# An antibody against the helical face of a SpoIIAA-like protein

A methionine lay at the heart of this site on the SpoIIAA-like protein from Mariprofundus, with leucines beside it and a pair of glutamates toward one edge. The binder was an antibody Fv. All structures and changes in binding described here came from computer prediction, and none was measured at the bench.

Target sequence: MAIERIYFEAENFVLTLIYGKLTNSELTTHVVEMNRDYNHIKGVRELADCRFLTDVSELTGSAVLHSAELEEGNSRVIGGRGAIVATSDLIYGLANMYAAVASNIRDESRVFRSMDEALQWLEIDPIRAEVESLISEEAYQQRNRASIK

Starting antibody: VH: DVQLQESGPSLVKPSQTLSLTCSVTGDSNEFSFRSWIRKFPGNRLEYMGYVFYLDLTYYNPSLKSRISITRDTSKNQYYLDLNSVTTEDTATYYCANLNKAYWGQGTLVTVSA VL: DIVLTQSPATLSVTPGNSVSLSCRASQSVRRRFHWYQQKSHESPRLLIKYIDRLESGIPSRFRGRGRGTRFRLSINSVETEDFGMYFCQQRSVSSYTFGGGTKLEIK

In silico complex, binder last:
Amino acid sequence: MAIERIYFEAENFVLTLIYGKLTNSELTTHVVEMNRDYNHIKGVRELADCRFLTDVSELTGSAVLHSAELEEGNSRVIGGRGAIVATSDLIYGLANMYAAVASNIRDESRVFRSMDEALQWLEIDPIRAEVESLISEEAYQQRNRASIK
Amino acid sequence: DVQLQESGPSLVKPSQTLSLTCSVTGDSNEFSFRSWIRKFPGNRLEYMGYVFYLDLTYYNPSLKSRISITRDTSKNQYYLDLNSVTTEDTATYYCANLNKAYWGQGTLVTVSA
Amino acid sequence: DIVLTQSPATLSVTPGNSVSLSCRASQSVRRRFHWYQQKSHESPRLLIKYIDRLESGIPSRFRGRGRGTRFRLSINSVETEDFGMYFCQQRSVSSYTFGGGTKLEIK
Repeated sequence: MAIERIYFEAENFVLTLIYGKLTNSELTTHVVEMNRDYNHIKGVRELADCRFLTDVSELTGSAVLHSAELEEGNSRVIGGRGAIVATSDLIYGLANMYAAVASNIRDESRVFRSMDEALQWLEIDPIRAEVESLISEEAYQQRNRASIK
Repeated sequence: DVQLQESGPSLVKPSQTLSLTCSVTGDSNEFSFRSWIRKFPGNRLEYMGYVFYLDLTYYNPSLKSRISITRDTSKNQYYLDLNSVTTEDTATYYCANLNKAYWGQGTLVTVSA
Repeated sequence: DIVLTQSPATLSVTPGNSVSLSCRASQSVRRRFHWYQQKSHESPRLLIKYIDRLESGIPSRFRGRGRGTRFRLSINSVETEDFGMYFCQQRSVSSYTFGGGTKLEIK
């Protein structure tokens, strides 16, 4: 499984870890589940960490665009901030494709190449150290080891 | 203000390549869906495709073997090439950005011997 | 391809009256369904996105509704500037298609 979500209720913040391989159906399912799980909450701050997403051979631009359109009508995007962090040019391009549609739907949507800038923009200082621990290279290595039998 | 302007020939012969240019002013955003749409006689609209950042493309499957959409970011222009045209390709061609609802004025292209 | 069938092909109305235009999809399109208006000698413009959301600057007399395969566009108290062509559109992963259009004309 290439997507993991962690909700910080007190901060109204969702951390999404996207790593390894991502497919059209996994992206679509992720957005549907976000819509389902945060249907009655406003002002959610979201971070999608895509720095360790390496295989998009089964992910199309059309699916990225259409997955972003699924956010339409969901309460969580009202007054919220959505950040995507991507460092490779291809993933940065796909992330910006998503954000280009999402910016017509949610109040603020941005793509960053720097995690530090994204965390500062999201204004989550009280939990920044905990988030940085969850997104460390070591944390991703442990997730990848758990997926190897 | 964003403006899109189509330019190119108004008459193309069958079997030739139809080539059009869209010039964009007022929007230098790299993350726009630079699209082509055509309207046939009889008012039928067809979405042809787009080009996006890093030349990521989408083409209508009915046109996939004949269509190419490319861009030149230094000129803020993008292009349509439609190969092997027939009289059935006679239409008004629009450049557009569907996620921003902006359309050019359109240019009529007639395919005739 | 998902086929969109619009009805009626032509709709004659006296200004001040209300009308409803229909669009039927051959398969479910979820919420990826939009309406466009094209007046004479103008480019098409987006009117309603995602079934029922008015585009910025569109008057509130326009209203969209529907789900699944059946969709309608309503115009309350038609004004003289509303005459022209109306197209439905769907944006599936496999293709983007338009309906054949409905011409709204003065009775």

Heavy- and light-chain residues carry the prefixes H: and L:, numbered sequentially along each chain. Unprefixed residues, such as H66 and L65, belong to the target.

In the starting model, H:F33, H:Y50, H:F52 and H:L56 surrounded the methionine, M97, while the light chain covered H66, E69 and E72. Each mutant was built on and compared with the template, meaning the best design up to that point.

## The heavy-chain loops and the H66 edge

The first mutant combined H:F31Q with H:L54D, and predicted binding was reduced. H:F31 had rested against Y92 and N96, and H:L54 against D89 and L90. The mutant could not be placed reliably on the target, so its own contacts were unknown. Both swaps replaced hydrophobic surface with polar groups, and the aspartate may also have been repelled by D89.

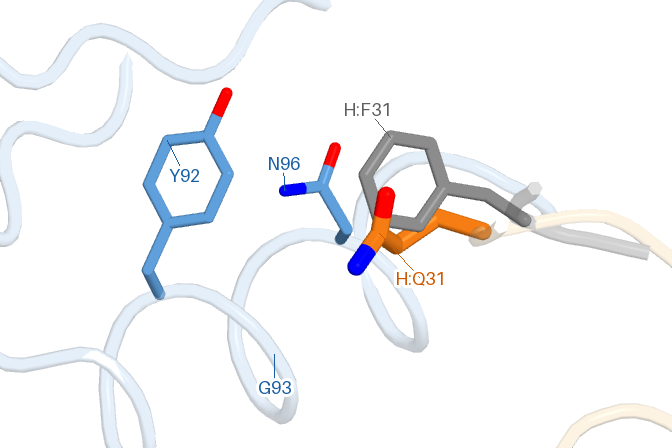
H:F31Q near Y92, G93 and N96, with the old side chain gray, the new one orange and target residues blue. In every panel, a dashed line is a polar contact in that particular model; the text counts only contacts that most of the models share.

L:R32Q with L:R91S also ranked lower. L:R32 had only grazed H66 and E69, whereas L:R91 had made a backbone hydrogen bond with H66. No dependable pose emerged, but removing two positive charges near E69 plausibly weakened the electrostatic match.

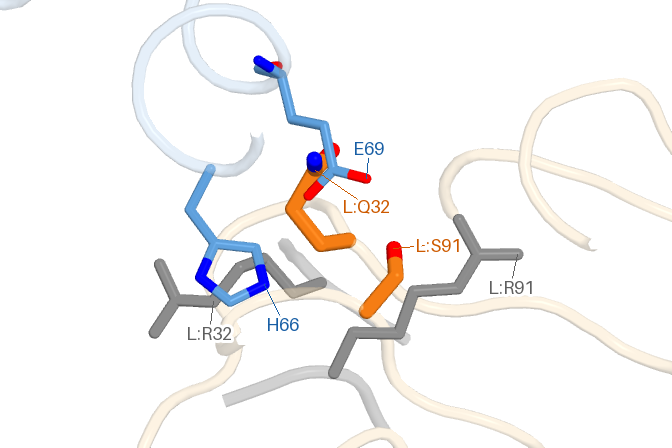
L:R32Q and L:R91S laid onto the template's pose, beside H66 and E69.

Predicted binding was weaker for H:F31Y plus H:F33Y. The first ring had met Y92 and N96, and the second L65 and M97. Each swap added only a hydroxyl, yet the docking became uncertain. Burying a hydroxyl without a partner is costly, which may have mattered between the nonpolar L65 and M97.

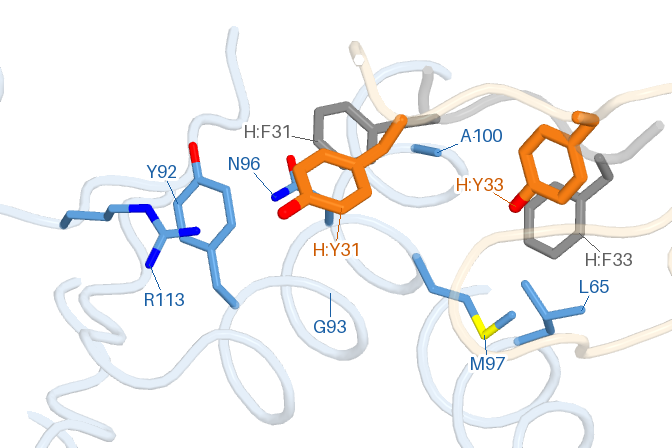
H:F31Y and H:F33Y with L65, Y92, N96, M97 and neighbouring target residues.

Pairing H:Y53H with H:L54I had a negative predicted effect, and the mutant found no settled position. H:Y53 had lain over Y92 and G93, next to H:L54 on D89 and L90. A glycine leaves a flat patch on a helix that can suit a broad ring. The smaller histidine or the differently branched isoleucine may have fitted this stretch less well.

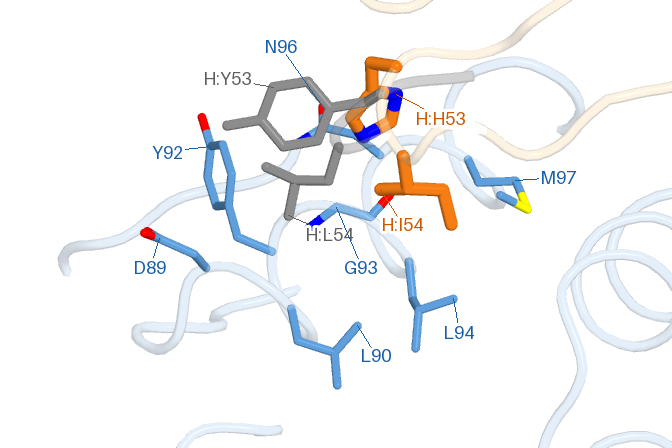
H:Y53H and H:L54I facing the target from D89 to M97, including L90, Y92 and G93.

## The glutamate edge and the M97 patch

With H:Y50D and L:R32L, predicted binding improved. H:Y50 had touched M97, but the aspartate made no lasting target contact. L:L32 settled against E69, which the arginine had merely brushed, probably using the glutamate's methylene groups. Elsewhere, H:N99 gained contact with V101 and hydrogen bonds to N104 and the A100 backbone. Neither swap could be credited alone, and both were carried into the new template.

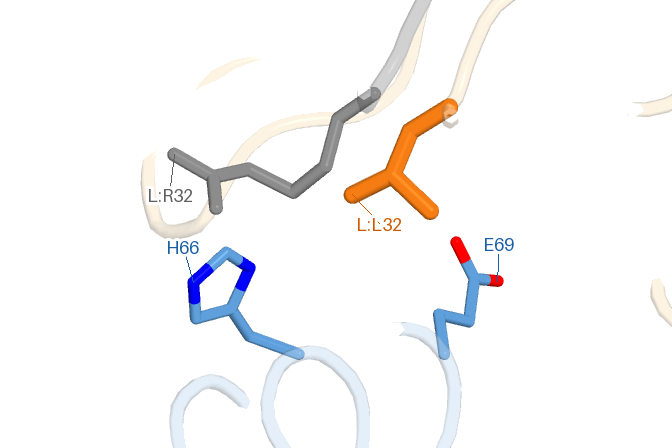
L:R32L beside H66 and E69.

Predicted binding fell sharply with H:F31S and L:Y50R. In this template, H:F31 still met Y92 and N96, and L:Y50 lay against E72 and I105. An arginine near glutamates might look attractive, but the mutant had no convincing pose. Losing an aromatic ring on each side of the interface probably outweighed any benefit from charge.

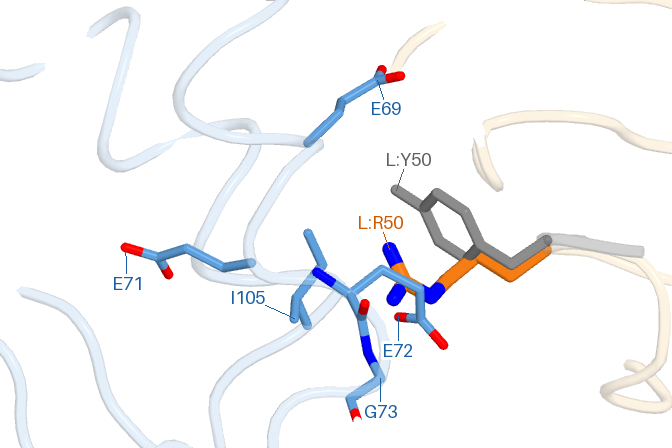
L:Y50R superimposed on the template's pose, near E69, E72 and I105.

The mutant carrying H:L56T and L:L32G ranked far lower. The two leucines had covered M97 and E69, respectively. Threonine is shorter and more polar, and glycine has no side chain, so both contacts may have been eroded, although the model was too uncertain to show it.

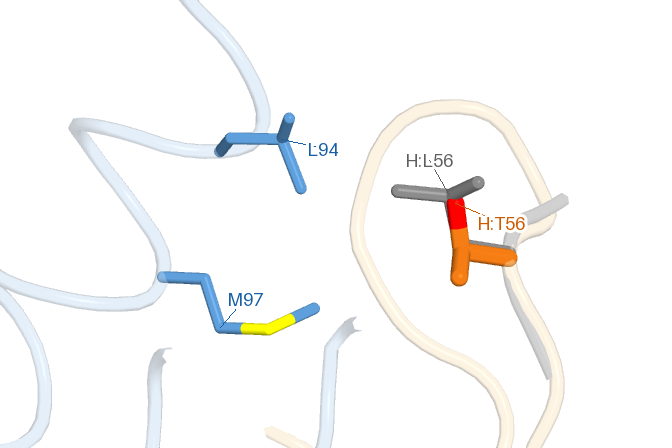
H:L56T overlaid on the template's pose, next to L94 and M97.

H:Y53I together with L:Y50F made predicted binding much weaker, with no reliable placement. Isoleucine removed the flat ring over G93. Phenylalanine kept the ring that had met E72 and I105 and dropped only its hydroxyl. The contacts did not reveal which loss mattered more.

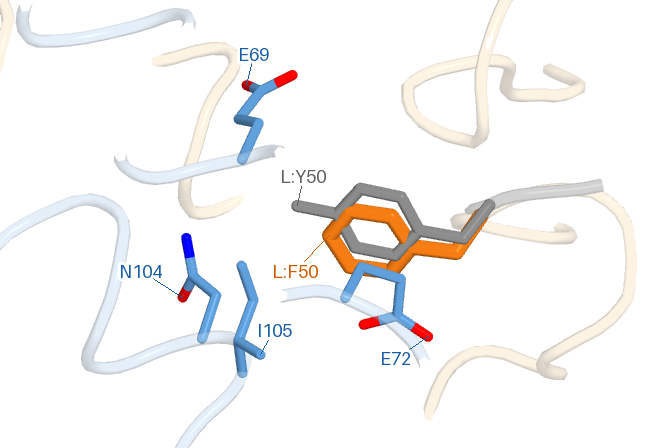
L:Y50F laid onto the template's pose, with E69, E72, N104 and I105.

The predicted effect of L:R91V with L:V93I was strongly negative. By now L:R91 lay against L65 and E69 and formed a salt bridge with E69, while L:V93 touched H66. Valine could offer neither arginine's reach nor its charge, and isoleucine added bulk by H66. Either could have accounted for the poorly defined complex.

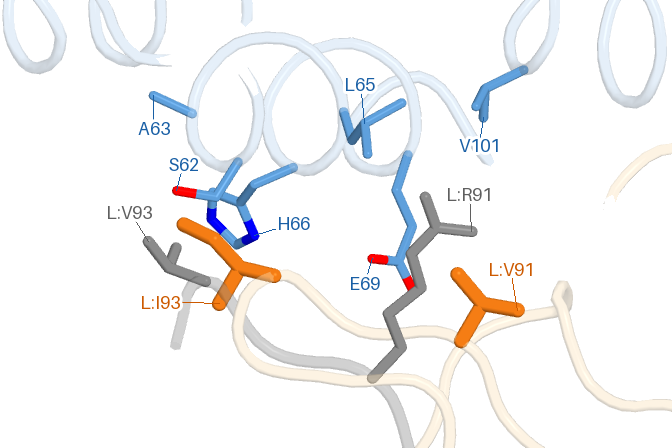
L:V93I and L:R91V near L65, H66 and E69.

## CDR-H3 and the surrounding contacts

H:N99G and L:R53K greatly reduced predicted binding and left the pose unresolved. Glycine removed the side chain that had touched V101 and contributed to the hydrogen bonding with A100 and N104, and it may have loosened the loop. L:R53 had formed a salt bridge with E72. Lysine kept the charge, but lacks arginine's flat, multi-donor tip.

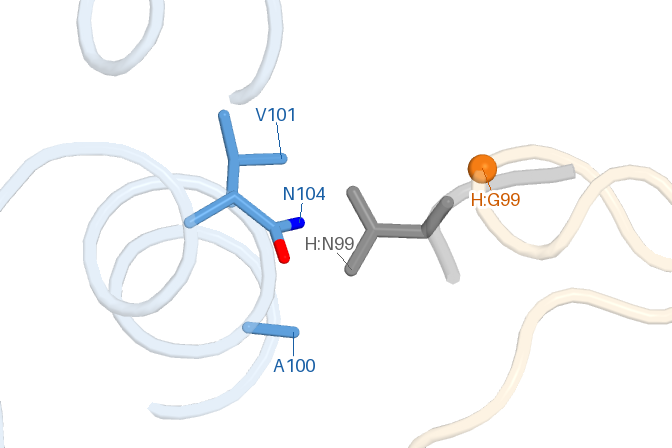
H:N99G opposite A100, V101 and N104.

Next came L:Y50W with L:R91K, which ranked lower. Both swaps preserved the broad chemistry, an aromatic ring for E72 and I105 and a positive charge for E69. Even so, the antibody was not docked with any certainty, suggesting that exact shape mattered at one or both positions.

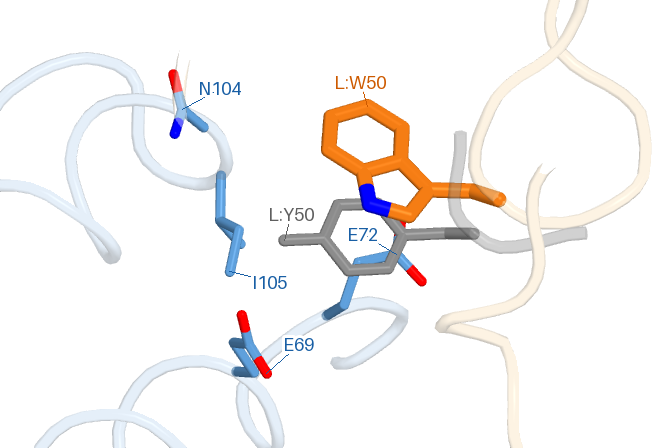
L:Y50W among E69, E72, N104 and I105.

For H:F33S plus L:R53P, predicted binding was far weaker. H:F33 had spanned L65, M97 and V101, and serine would leave that hydrophobic patch largely uncovered. Proline could not keep the E72 salt bridge and might have distorted CDR-L2. There was no trustworthy pose against which to check either explanation.

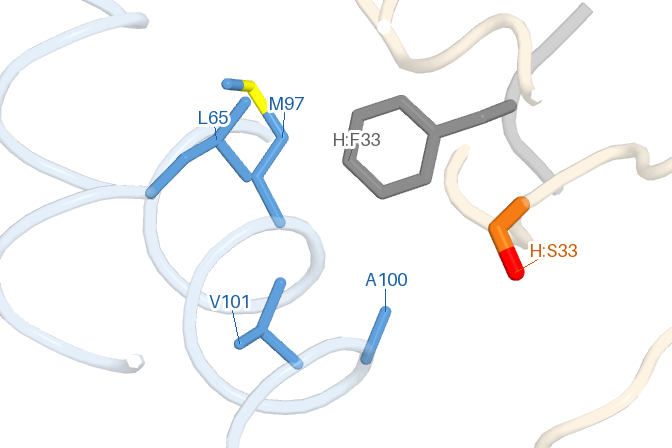
H:F33S facing L65, M97, A100 and V101.

H:F31Y returned, this time with H:L54R, and predicted binding dropped steeply. The tyrosine again added a hydroxyl to the ring by Y92 and N96. The arginine replaced a leucine that had leaned on D89 and could in principle have paired with it, but the mutant never settled on the target.

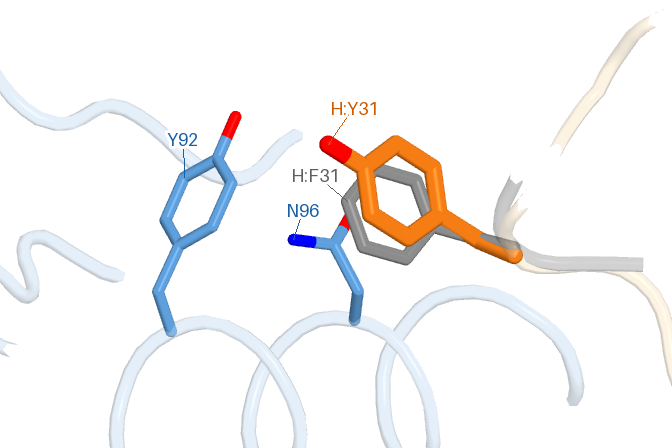
H:F31Y superimposed on the template's pose, beside Y92 and N96.

Combining H:L56W and H:N99Y reduced predicted binding. Here the antibody docked in a shifted position. H:W56 met L90, whereas the leucine had met M97, and H:Y99 kept the V101 contact without the asparagine's hydrogen bonds. H:F31 picked up G93 and H:L54 picked up L90, but H:K100 lost its bonds to S103 and N104, and L:R91 left L65. The larger rings may have pushed the antibody out of its earlier fit.

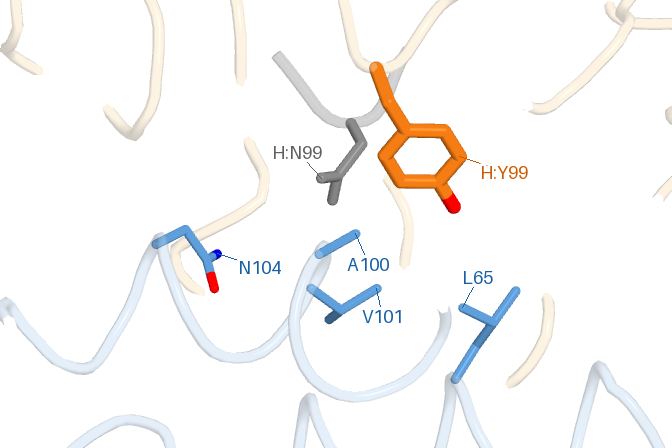
H:N99Y with L65, A100, V101 and N104.

A mutant with H:L54E and L:Y50F ranked far below the template, and its placement was unclear. Glutamate put a negative charge where leucine had touched D89, inviting repulsion. Phenylalanine again removed the hydroxyl from the ring by E72 and I105, so the blame could not be divided.

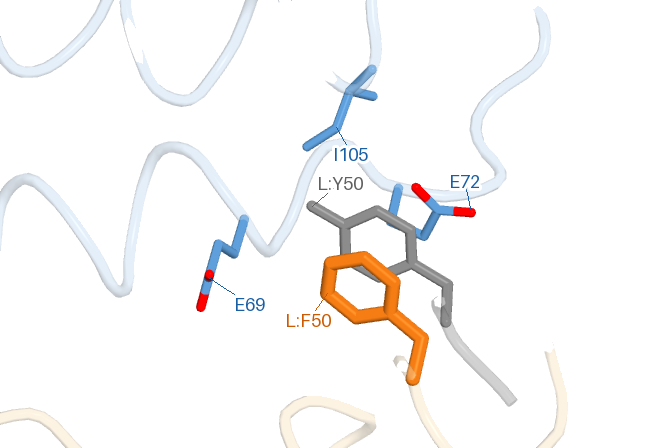
L:Y50F next to E69, E72 and I105.

With H:D50Y and H:N99L, predicted binding was much stronger. The restored tyrosine reached L65, where the aspartate had made no stable contact. H:L99 kept the contact with V101 and gave up the asparagine's hydrogen bonds, which were evidently dispensable in this combination. Across the interface, L:R31 came against E72 and L:Y50 formed a hydrogen bond with E69, while the H:K100 bond to S103 and the L:R91 contact with L65 disappeared. Better nonpolar coverage of L65 and V101 was a plausible cause, though the swaps were not tested apart. Both were kept in the new template.

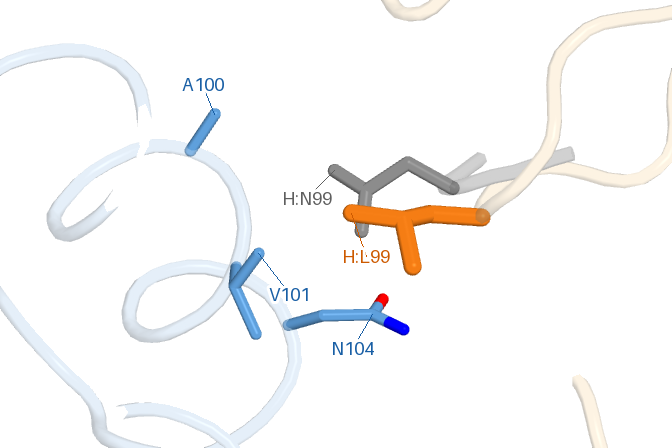
H:N99L beside A100, V101 and N104.

H:F31H with H:L98E had a large negative predicted effect and yielded no credible pose. H:F31 had rested on N96, and H:L98 had only skimmed L65. Histidine made the ring smaller and more polar, while glutamate may have brought an unpaired charge close to the hydrophobic patch.

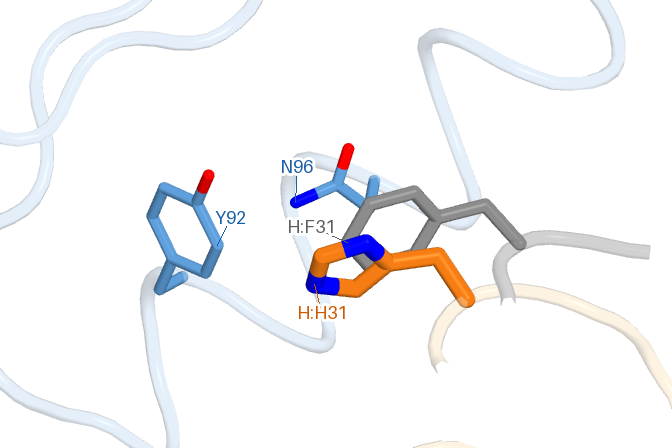
H:F31H near Y92 and N96.

## What the target asks of a binder

The best design was the H:D50Y and H:N99L mutant. With H:Y50 restored, it differed from the start only by L:R32L and H:N99L. It ranked far higher than the starting antibody, and its interface was modelled with moderate confidence.

Final antibody: VH: DVQLQESGPSLVKPSQTLSLTCSVTGDSNEFSFRSWIRKFPGNRLEYMGYVFYLDLTYYNPSLKSRISITRDTSKNQYYLDLNSVTTEDTATYYCANLLKAYWGQGTLVTVSA VL: DIVLTQSPATLSVTPGNSVSLSCRASQSVRRLFHWYQQKSHESPRLLIKYIDRLESGIPSRFRGRGRGTRFRLSINSVETEDFGMYFCQQRSVSSYTFGGGTKLEIK

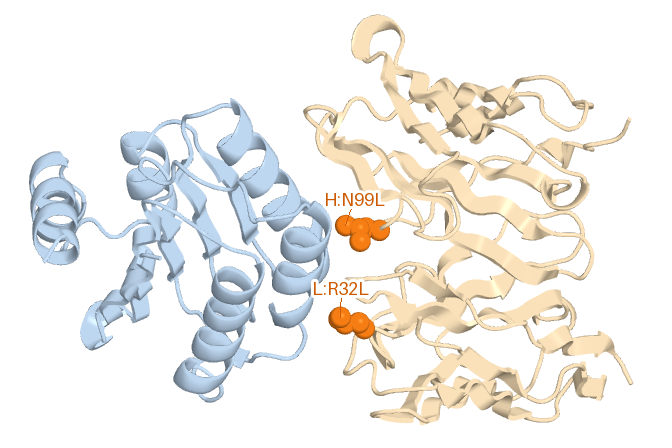
The final complex, with the target pale blue, the antibody pale orange and side chains that differ from the start shown as orange spheres.

The predictions favored a hydrophobic heavy-chain surface over L65, M97 and V101. This meant aromatic rings at H:F33, H:Y50 and H:F52, with leucines at H:L56 against L94 and M97 and at H:L99 against V101. Along the same helix, H:F31 covered N96, H:Y53 covered G93 and H:L54 rested on D89.

At the acidic edge, the favored arrangement mixed charge with packing. L:R31 and L:R53 formed salt bridges with E72, and L:R91 with E69. L:L32 lay against E69, L:Y50 hydrogen-bonded to E69 while touching E72 and I105, and L:V93 covered H66.

Because every mutant carried two swaps, the cautions for single positions remain inferences. The predictions argued against more polar replacements for H:F31 and H:F33, either charge at H:L54, and very small or bulky side chains at H:L56 and H:L99. They also favored keeping the contacting tyrosines H:Y53 and L:Y50 and the salt-bridging arginines, since even mutants with close substitutes ranked lower.